Mutating a minibinder against a DUF1036 domain-containing protein

The target is a DUF1036 domain-containing protein from Anaerobiospirillum.

Target sequence: MSKKSITAALALGVASLSFNAQALVLDCKNVAQVPIAVAVSYLDYDGKTWLVEGWYNFEPGEHAKIDLDSTNNIFYIYGEFQEGSEVSGGNGSLNLPIYYRTFKYVQGQNALQADKNVNFVRGVASNGVAEIAFGPLQSEAPQPPQGQPAPQAPRQ

Starting binder sequence: MIMKIITEENGLRVVTIFFPEGVDEETARAQAESLFEKYDILKIEVESEEDDGKTFTEARVYLDEDVDVFDFA

Computed backbone of the complex, before any changes:
Amino acid sequence: MSKKSITAALALGVASLSFNAQALVLDCKNVAQVPIAVAVSYLDYDGKTWLVEGWYNFEPGEHAKIDLDSTNNIFYIYGEFQEGSEVSGGNGSLNLPIYYRTFKYVQGQNALQADKNVNFVRGVASNGVAEIAFGPLQSEAPQPPQGQPAPQAPRQ
Amino acid sequence: MIMKIITEENGLRVVTIFFPEGVDEETARAQAESLFEKYDILKIEVESEEDDGKTFTEARVYLDEDVDVFDFA
């Protein structure tokens, strides 16, 4: 899968529909200690076609932008960490097939048997941008050993 | 594992926390309050939905100040 540049979205034959100055940007960081693979669904520039694609891979600590050819703030997103935990479900989620290979298809028009059906999380960007973190609620990032003893209070 | 999304609504920073299955609204609210305890929280909205027989909860935290979600990792 080309994870970048679906920017070959040149003109749709109507100049007002061809500009991508308002491309949808998902500014993502994997704050977990295991890799995550991310799939997305978004409304194409034609304002009618919902595309579904995978995968965007983020190594632990990786921070990168996904540029999607969409002027719609609504998107759907699914994540699968290498150890098997998922970012899925929730209010307004959307059940979609995924494939354990690079894929891109029009929602509702794929003929292939799904490898899995998963619930994409419904997200909403602001002015075409969403900042997204994947991982634990609070990072337990590896810290140097506690080399600064607090002035120790005696333990009881 | 969870996802956090930061957006802007009406000039406010809004952090949406998508909790894993099974976290109830009271717990989600408490964890959201704890995570942002050093910020001026204007309000927290908590909502749950059942999806495939599983309950998923999200908390929306409204802040009157800029927040970098990547600083909580």

All structures and binding effects here are computed, and none has been tested experimentally.

The first variant combines R13Q, F56P and E58R, and as a result much predicted affinity is lost. Binder Arg13 gives up its salt bridge with target Glu131. Phe56 lies against target Gly89 and Gly90, whereas proline, a poor fit for a strand, reaches only Gly90. Glu58 hydrogen bonds to target Asn91, but arginine merely grazes target Val121. Any of these could be responsible, and the starting design stays.

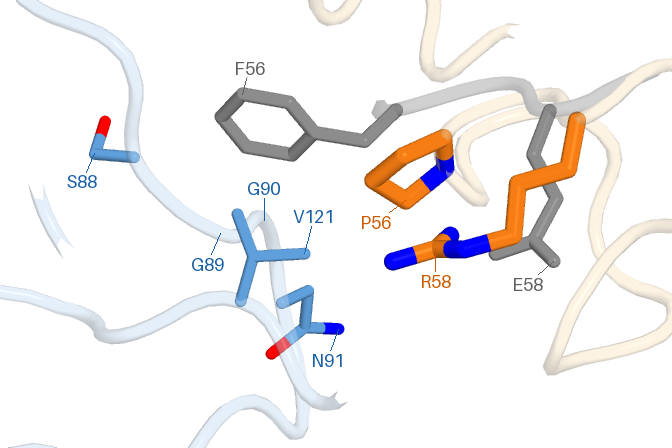
F56P and E58R near target Gly89, Gly90, Asn91 and Val121, with old side chains gray, new ones orange and target residues blue. In every panel, a dashed line is a polar contact in that particular model; the text counts only contacts that most of the models share.

Once K4R, Q31M and F56I are made, the modeled interaction is badly undermined. Binder position 4, in the first strand, keeps its backbone pairing with target Ala133, but arginine hydrogen bonds to the backbone of target Gly135 and Pro136 instead of Leu137. Met31, in the binder's helix, largely loses glutamine's contact with target Leu137, and Ile56 covers target Gly90 but not Gly89.

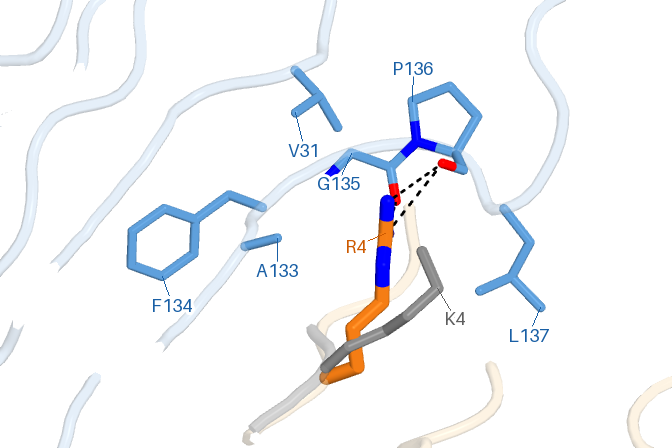
K4R beside target Ala133, Gly135, Pro136 and Leu137.

Relative to the starting design, F56Q with D68H makes the predicted interaction weaker. Binder His68 replaces a like-charge encounter with target Glu131 by a hydrogen bond, which looks helpful. However, Gln56 touches only target Gly89, and binder Glu8 loses its backbone bond to target Ser126. Glycines leave the backbone exposed, so a flat ring may cover them better than glutamine does.

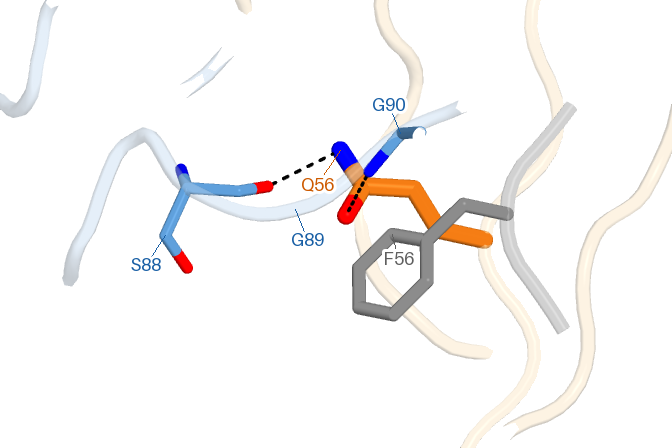
F56Q beside target Ser88, Gly89 and Gly90.

E8Y with F19I hurts predicted binding severely. Beforehand, binder Glu8 makes its backbone bond to target Ser126, and Phe19 just brushes target Leu137. The variant cannot be placed on the target with confidence, so there are no reliable new contacts to explain the drop.

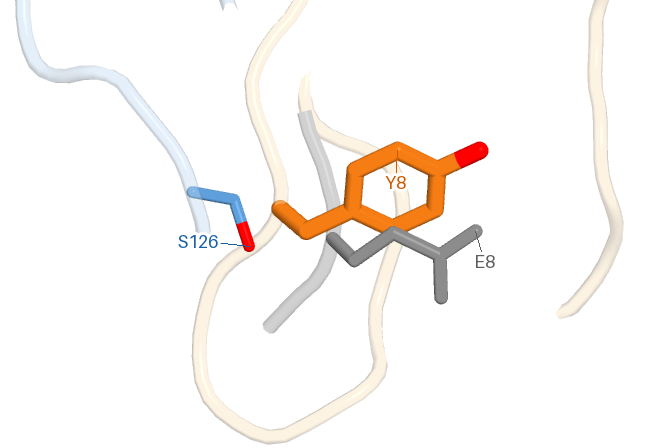
E8Y near target Ser126.

With D52T, D68E and F70L, predicted affinity is gained. None of the new binder loop residues holds a steady target contact. Asp52 was only brushing target Asn119, Asp68 sat near the like-charged target Glu131, and Phe70 rested on target Asp27, Lys29, His63, Ile132 and Ala133. Relief of repulsion may help, or the ring may have suited that partly polar patch poorly. All three mutations carry forward in the best design so far.

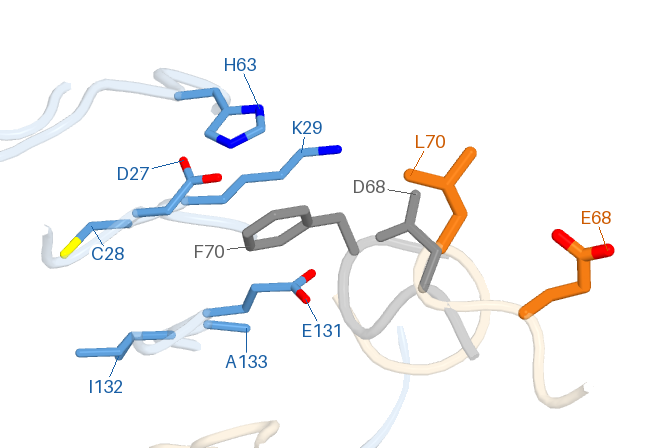
F70L and D68E near target Asp27, Lys29, His63 and Glu131.

Once I6K, I17V and F18Q are introduced, the modeled interaction is weakened. Binder Lys6 keeps the backbone pairing with target Glu131 and adds a salt bridge to it. The shorter Val17 no longer reaches target Leu137, while Gln18 still meets target Val121, though with a polar side chain. Poorer hydrophobic packing from the binder's second strand plausibly outweighs the new charge pair.

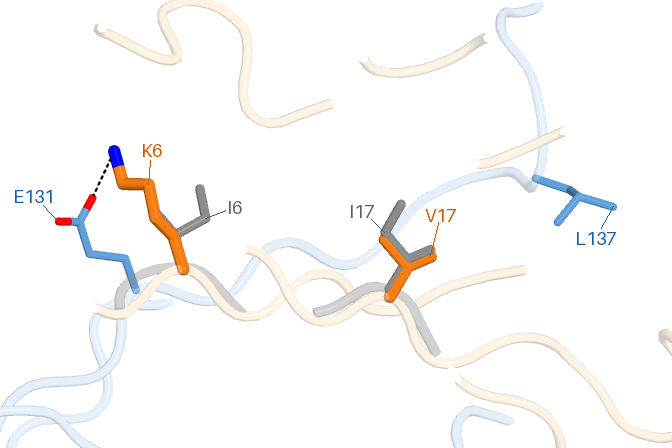
I6K and I17V with target Glu131 and Leu137.

Compared with the best design so far, R13E, Q31E and D51A make the predicted interaction neither stronger nor weaker, so they are not kept. The binder loses Arg13's salt bridge with target Glu131 and Asp51's hydrogen bond to target Asn119. Glu31 stays on target Leu137 and adds a bond to the backbone of Gln138. Either the lost contacts matter little or the gains offset them.

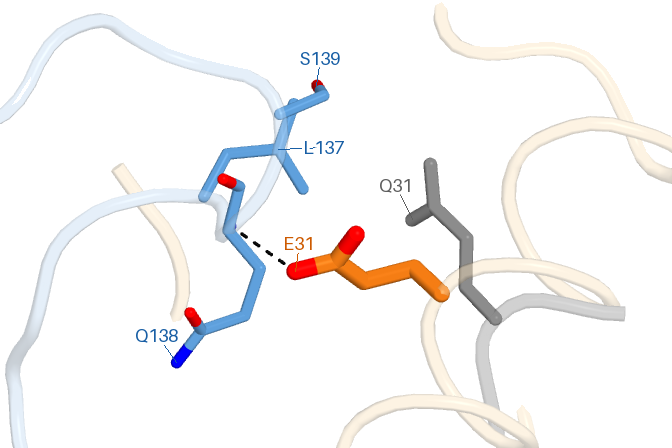
Q31E beside target Leu137, Gln138 and Ser139.

K4I, I6K and A73Y together neither help nor hurt computed binding, and are also left behind. Binder Ile4 retains the pairing with target Ala133 but loses lysine's contacts with Leu137. Lys6 again forms a salt bridge with target Glu131, and Tyr73 lies against target Val31 and Pro136, where alanine made only glancing contacts nearby. Added contacts evidently need not bring a net gain.

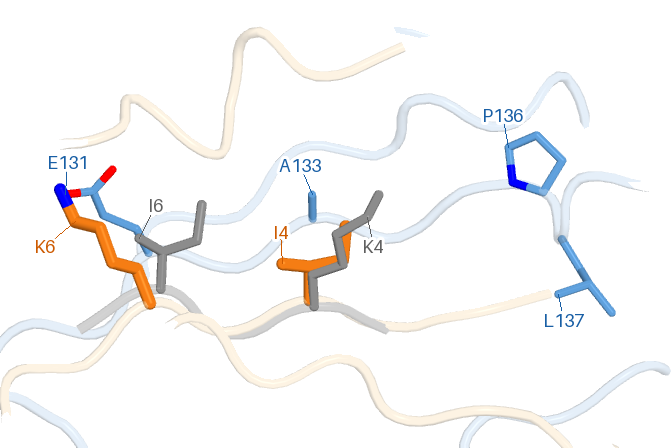
K4I and I6K with target Glu131, Ala133 and Leu137.

As a result of I2L alone, predicted affinity rises. Both side chains at binder position 2 rest on target Pro136 and Leu137, with the backbone paired to Gly135. The visible difference is next door, where binder Met1 now also touches target Ser85. Moving the branch away from the backbone may let this end of the strand settle better, though the contacts say little. Leu2 joins the best design so far.

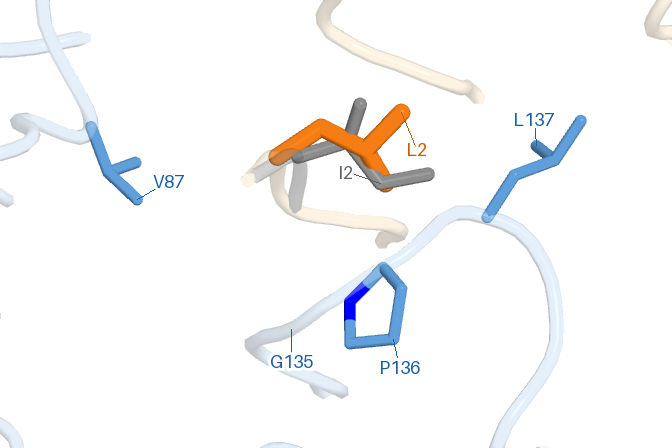
I2L beside target Gly135, Pro136 and Leu137.

Once Q31F and the reversion L70F are made, the modeled interaction is undermined. Binder Phe31 touches target Leu137 just as glutamine does, and Phe70 returns to target Asp27, Lys29 and His63, also touching Glu131. Meanwhile binder Met1, Leu2 and Lys4 lose contacts with target Ser85, Pro136 and Leu137, respectively. The result fits the idea that a ring at position 70 is unhelpful, without isolating it.

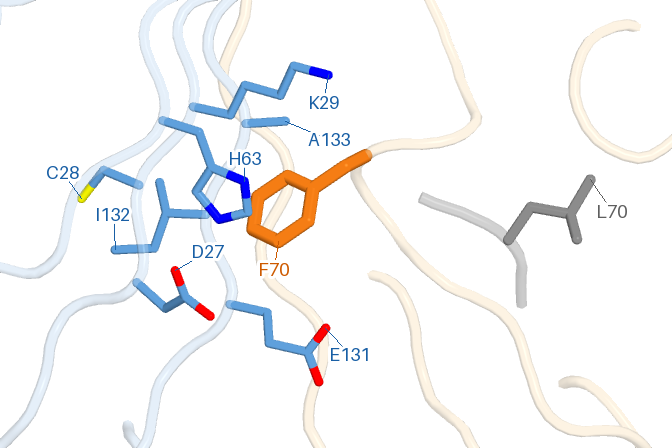
L70F near target Asp27, Lys29, His63 and Glu131, with the old binder laid onto the new pose.

Relative to the best design so far, E8D with E58I makes the predicted interaction weaker. Binder Asp8 preserves the backbone bond to target Ser126. Glu58 is by now only skimming target Asn91, and isoleucine makes no steady contact. These small changes do not explain the loss.

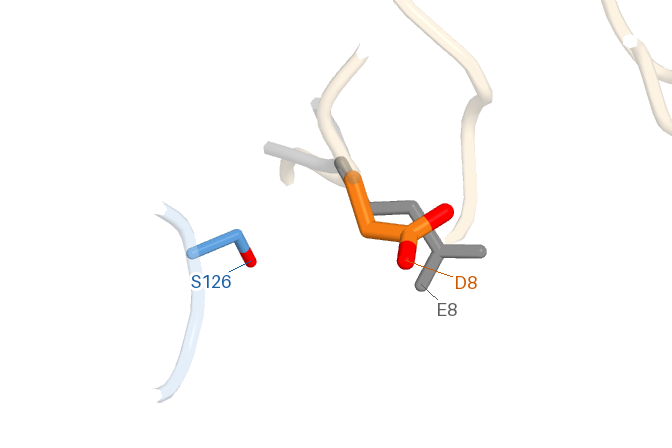
E8D beside target Ser126.

The combination of M1F, E49T and F56N hurts predicted binding. Binder Phe1 keeps target Ala32, Phe81 and Gly135, trading Ser85 for Val34 and Pro136. Thr49 bonds to the backbone of target Asn91 but not Gly92, whereas glutamate reaches both, and Asn56 loses target Ser88. Binder Leu2 also slips off target Pro136, so both the first strand and the cover over the target's glycine-rich loop may suffer.

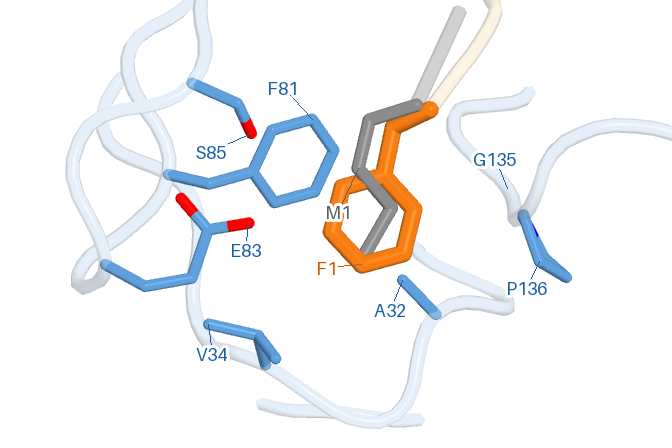
M1F among target Ala32, Val34, Phe81, Ser85 and Pro136.

As a result of L2M, I5Y and L35H, a great deal of predicted affinity is lost. Binder Met2 reproduces leucine's contacts. Tyr5 keeps target Ile132 but leaves Phe75, reaching Gly123 and the backbone of Val124 instead. In the binder's helix, His35 holds target Leu137 but loses Gln138. A rigid, polar-tipped ring may fit the hydrophobic site at position 5 badly, although the other mutations could contribute.

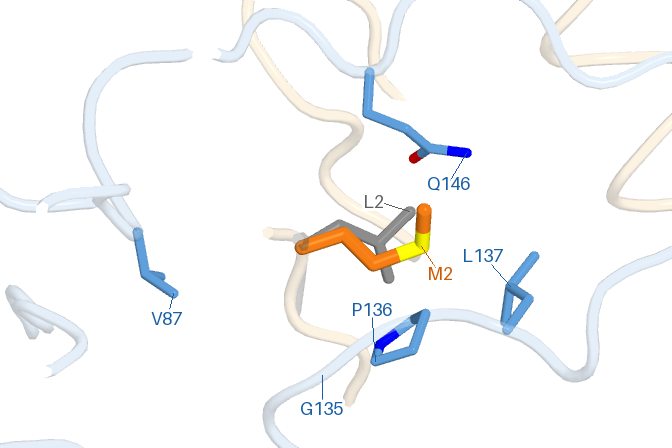
L2M beside target Gly135, Pro136 and Leu137.

Once I6L and V23M are made, the modeled interaction is preserved at about the same strength, and neither is adopted. Binder Leu6 adds side-chain contact with target Glu131, and Met23 reaches target Leu137, which valine does not. Losses may balance this, since binder Met1 leaves target Ser85 and Gly135, and Lys4 drops its bond to target Leu137.

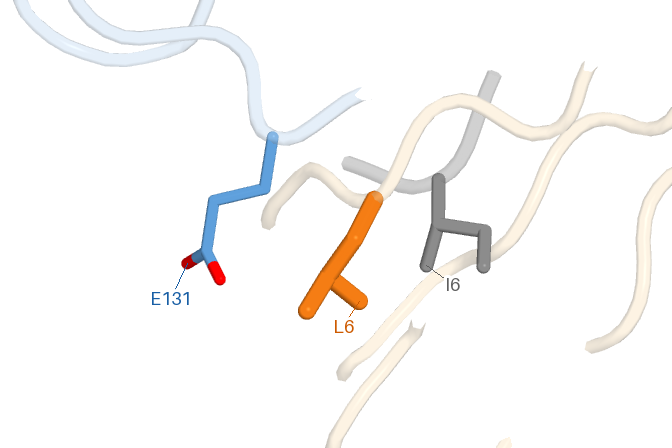
I6L beside target Glu131.

Against the best design so far, K4H alone makes the predicted interaction much weaker. Binder His4 still pairs with target Ala133 and lies against Pro136 and Leu137, but its hydrogen bond goes to the backbone of Gly135 instead of Leu137. Binder Met1 loses target Ser85, and Gln31 loses target Leu137. Arg4 also bonded to target Gly135, whereas the tolerated Ile4 bonded to neither residue. This suggests that disturbing this stretch of the target costs more than simply losing lysine's bond.

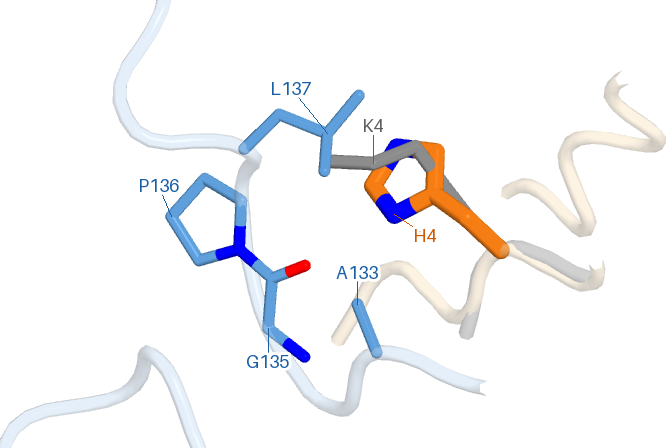
K4H beside target Ala133, Gly135, Pro136 and Leu137.

I5M with R13N helps predicted binding. Binder Met5 keeps isoleucine's contacts with target Phe75 and Ile132 and extends to Ala130, so a flexible hydrophobic chain probably fills this site better. Asn13 gives up the salt bridge with target Glu131, and binder Met3 loses target Val121. The two mutations cannot be separated, but the salt bridge appears dispensable, and both are kept.

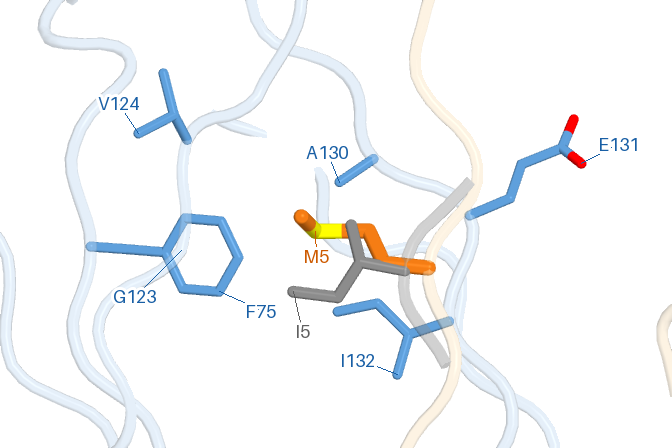
I5M among target Phe75, Ala130 and Ile132.

The best design overall carries I2L, I5M, R13N, D52T, D68E and F70L. It has a confidently modeled interface and is predicted to bind far better than the starting design.

Final binder sequence: MLMKMITEENGLNVVTIFFPEGVDEETARAQAESLFEKYDILKIEVESEEDTGKTFTEARVYLDEDVEVLDFA

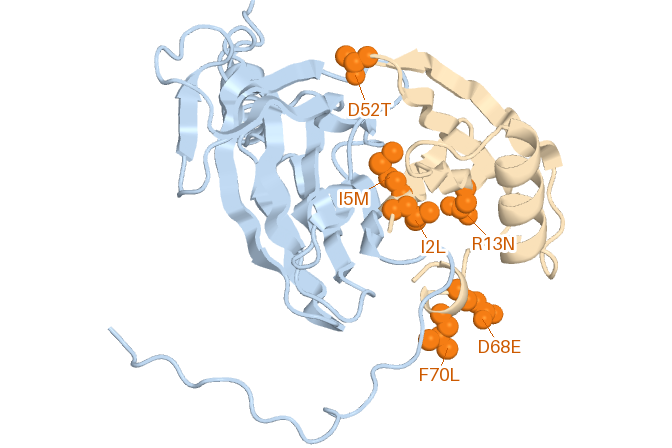
The whole final complex, with the target pale blue, the binder pale orange and side chains that differ from the start as orange spheres.

For this target, the predictions favor a binder strand whose backbone at positions 2, 4 and 6 pairs with target Gly135, Ala133 and Glu131. Along it they favor flexible hydrophobic side chains: Met1 against target Ala32 and Phe81, Leu2 on Pro136 and Leu137, Met3 on Ile77, Val87, Ile132 and Phe134, and Met5 on Phe75, Ala130 and Ile132. Position 3 was never varied, so its case rests on contacts alone. Lysine is the safest choice at binder position 4.

They also favor keeping binder Ile17 and Leu35 around target Leu137, Phe18 on target Val121, and Phe56 over target Ser88 to Gly90, with polar Glu49 and Glu58 near target Asn91. Every variant replacing Phe56 is predicted to bind worse, though always alongside other mutations.

Avoid histidine at binder position 4 and, on evidence from combined mutations, arginine there, tyrosine at 5 and phenylalanine at 70. Salt bridges to target Glu131 show no clear predicted benefit, and well-fitted packing along the paired strand appears to matter more.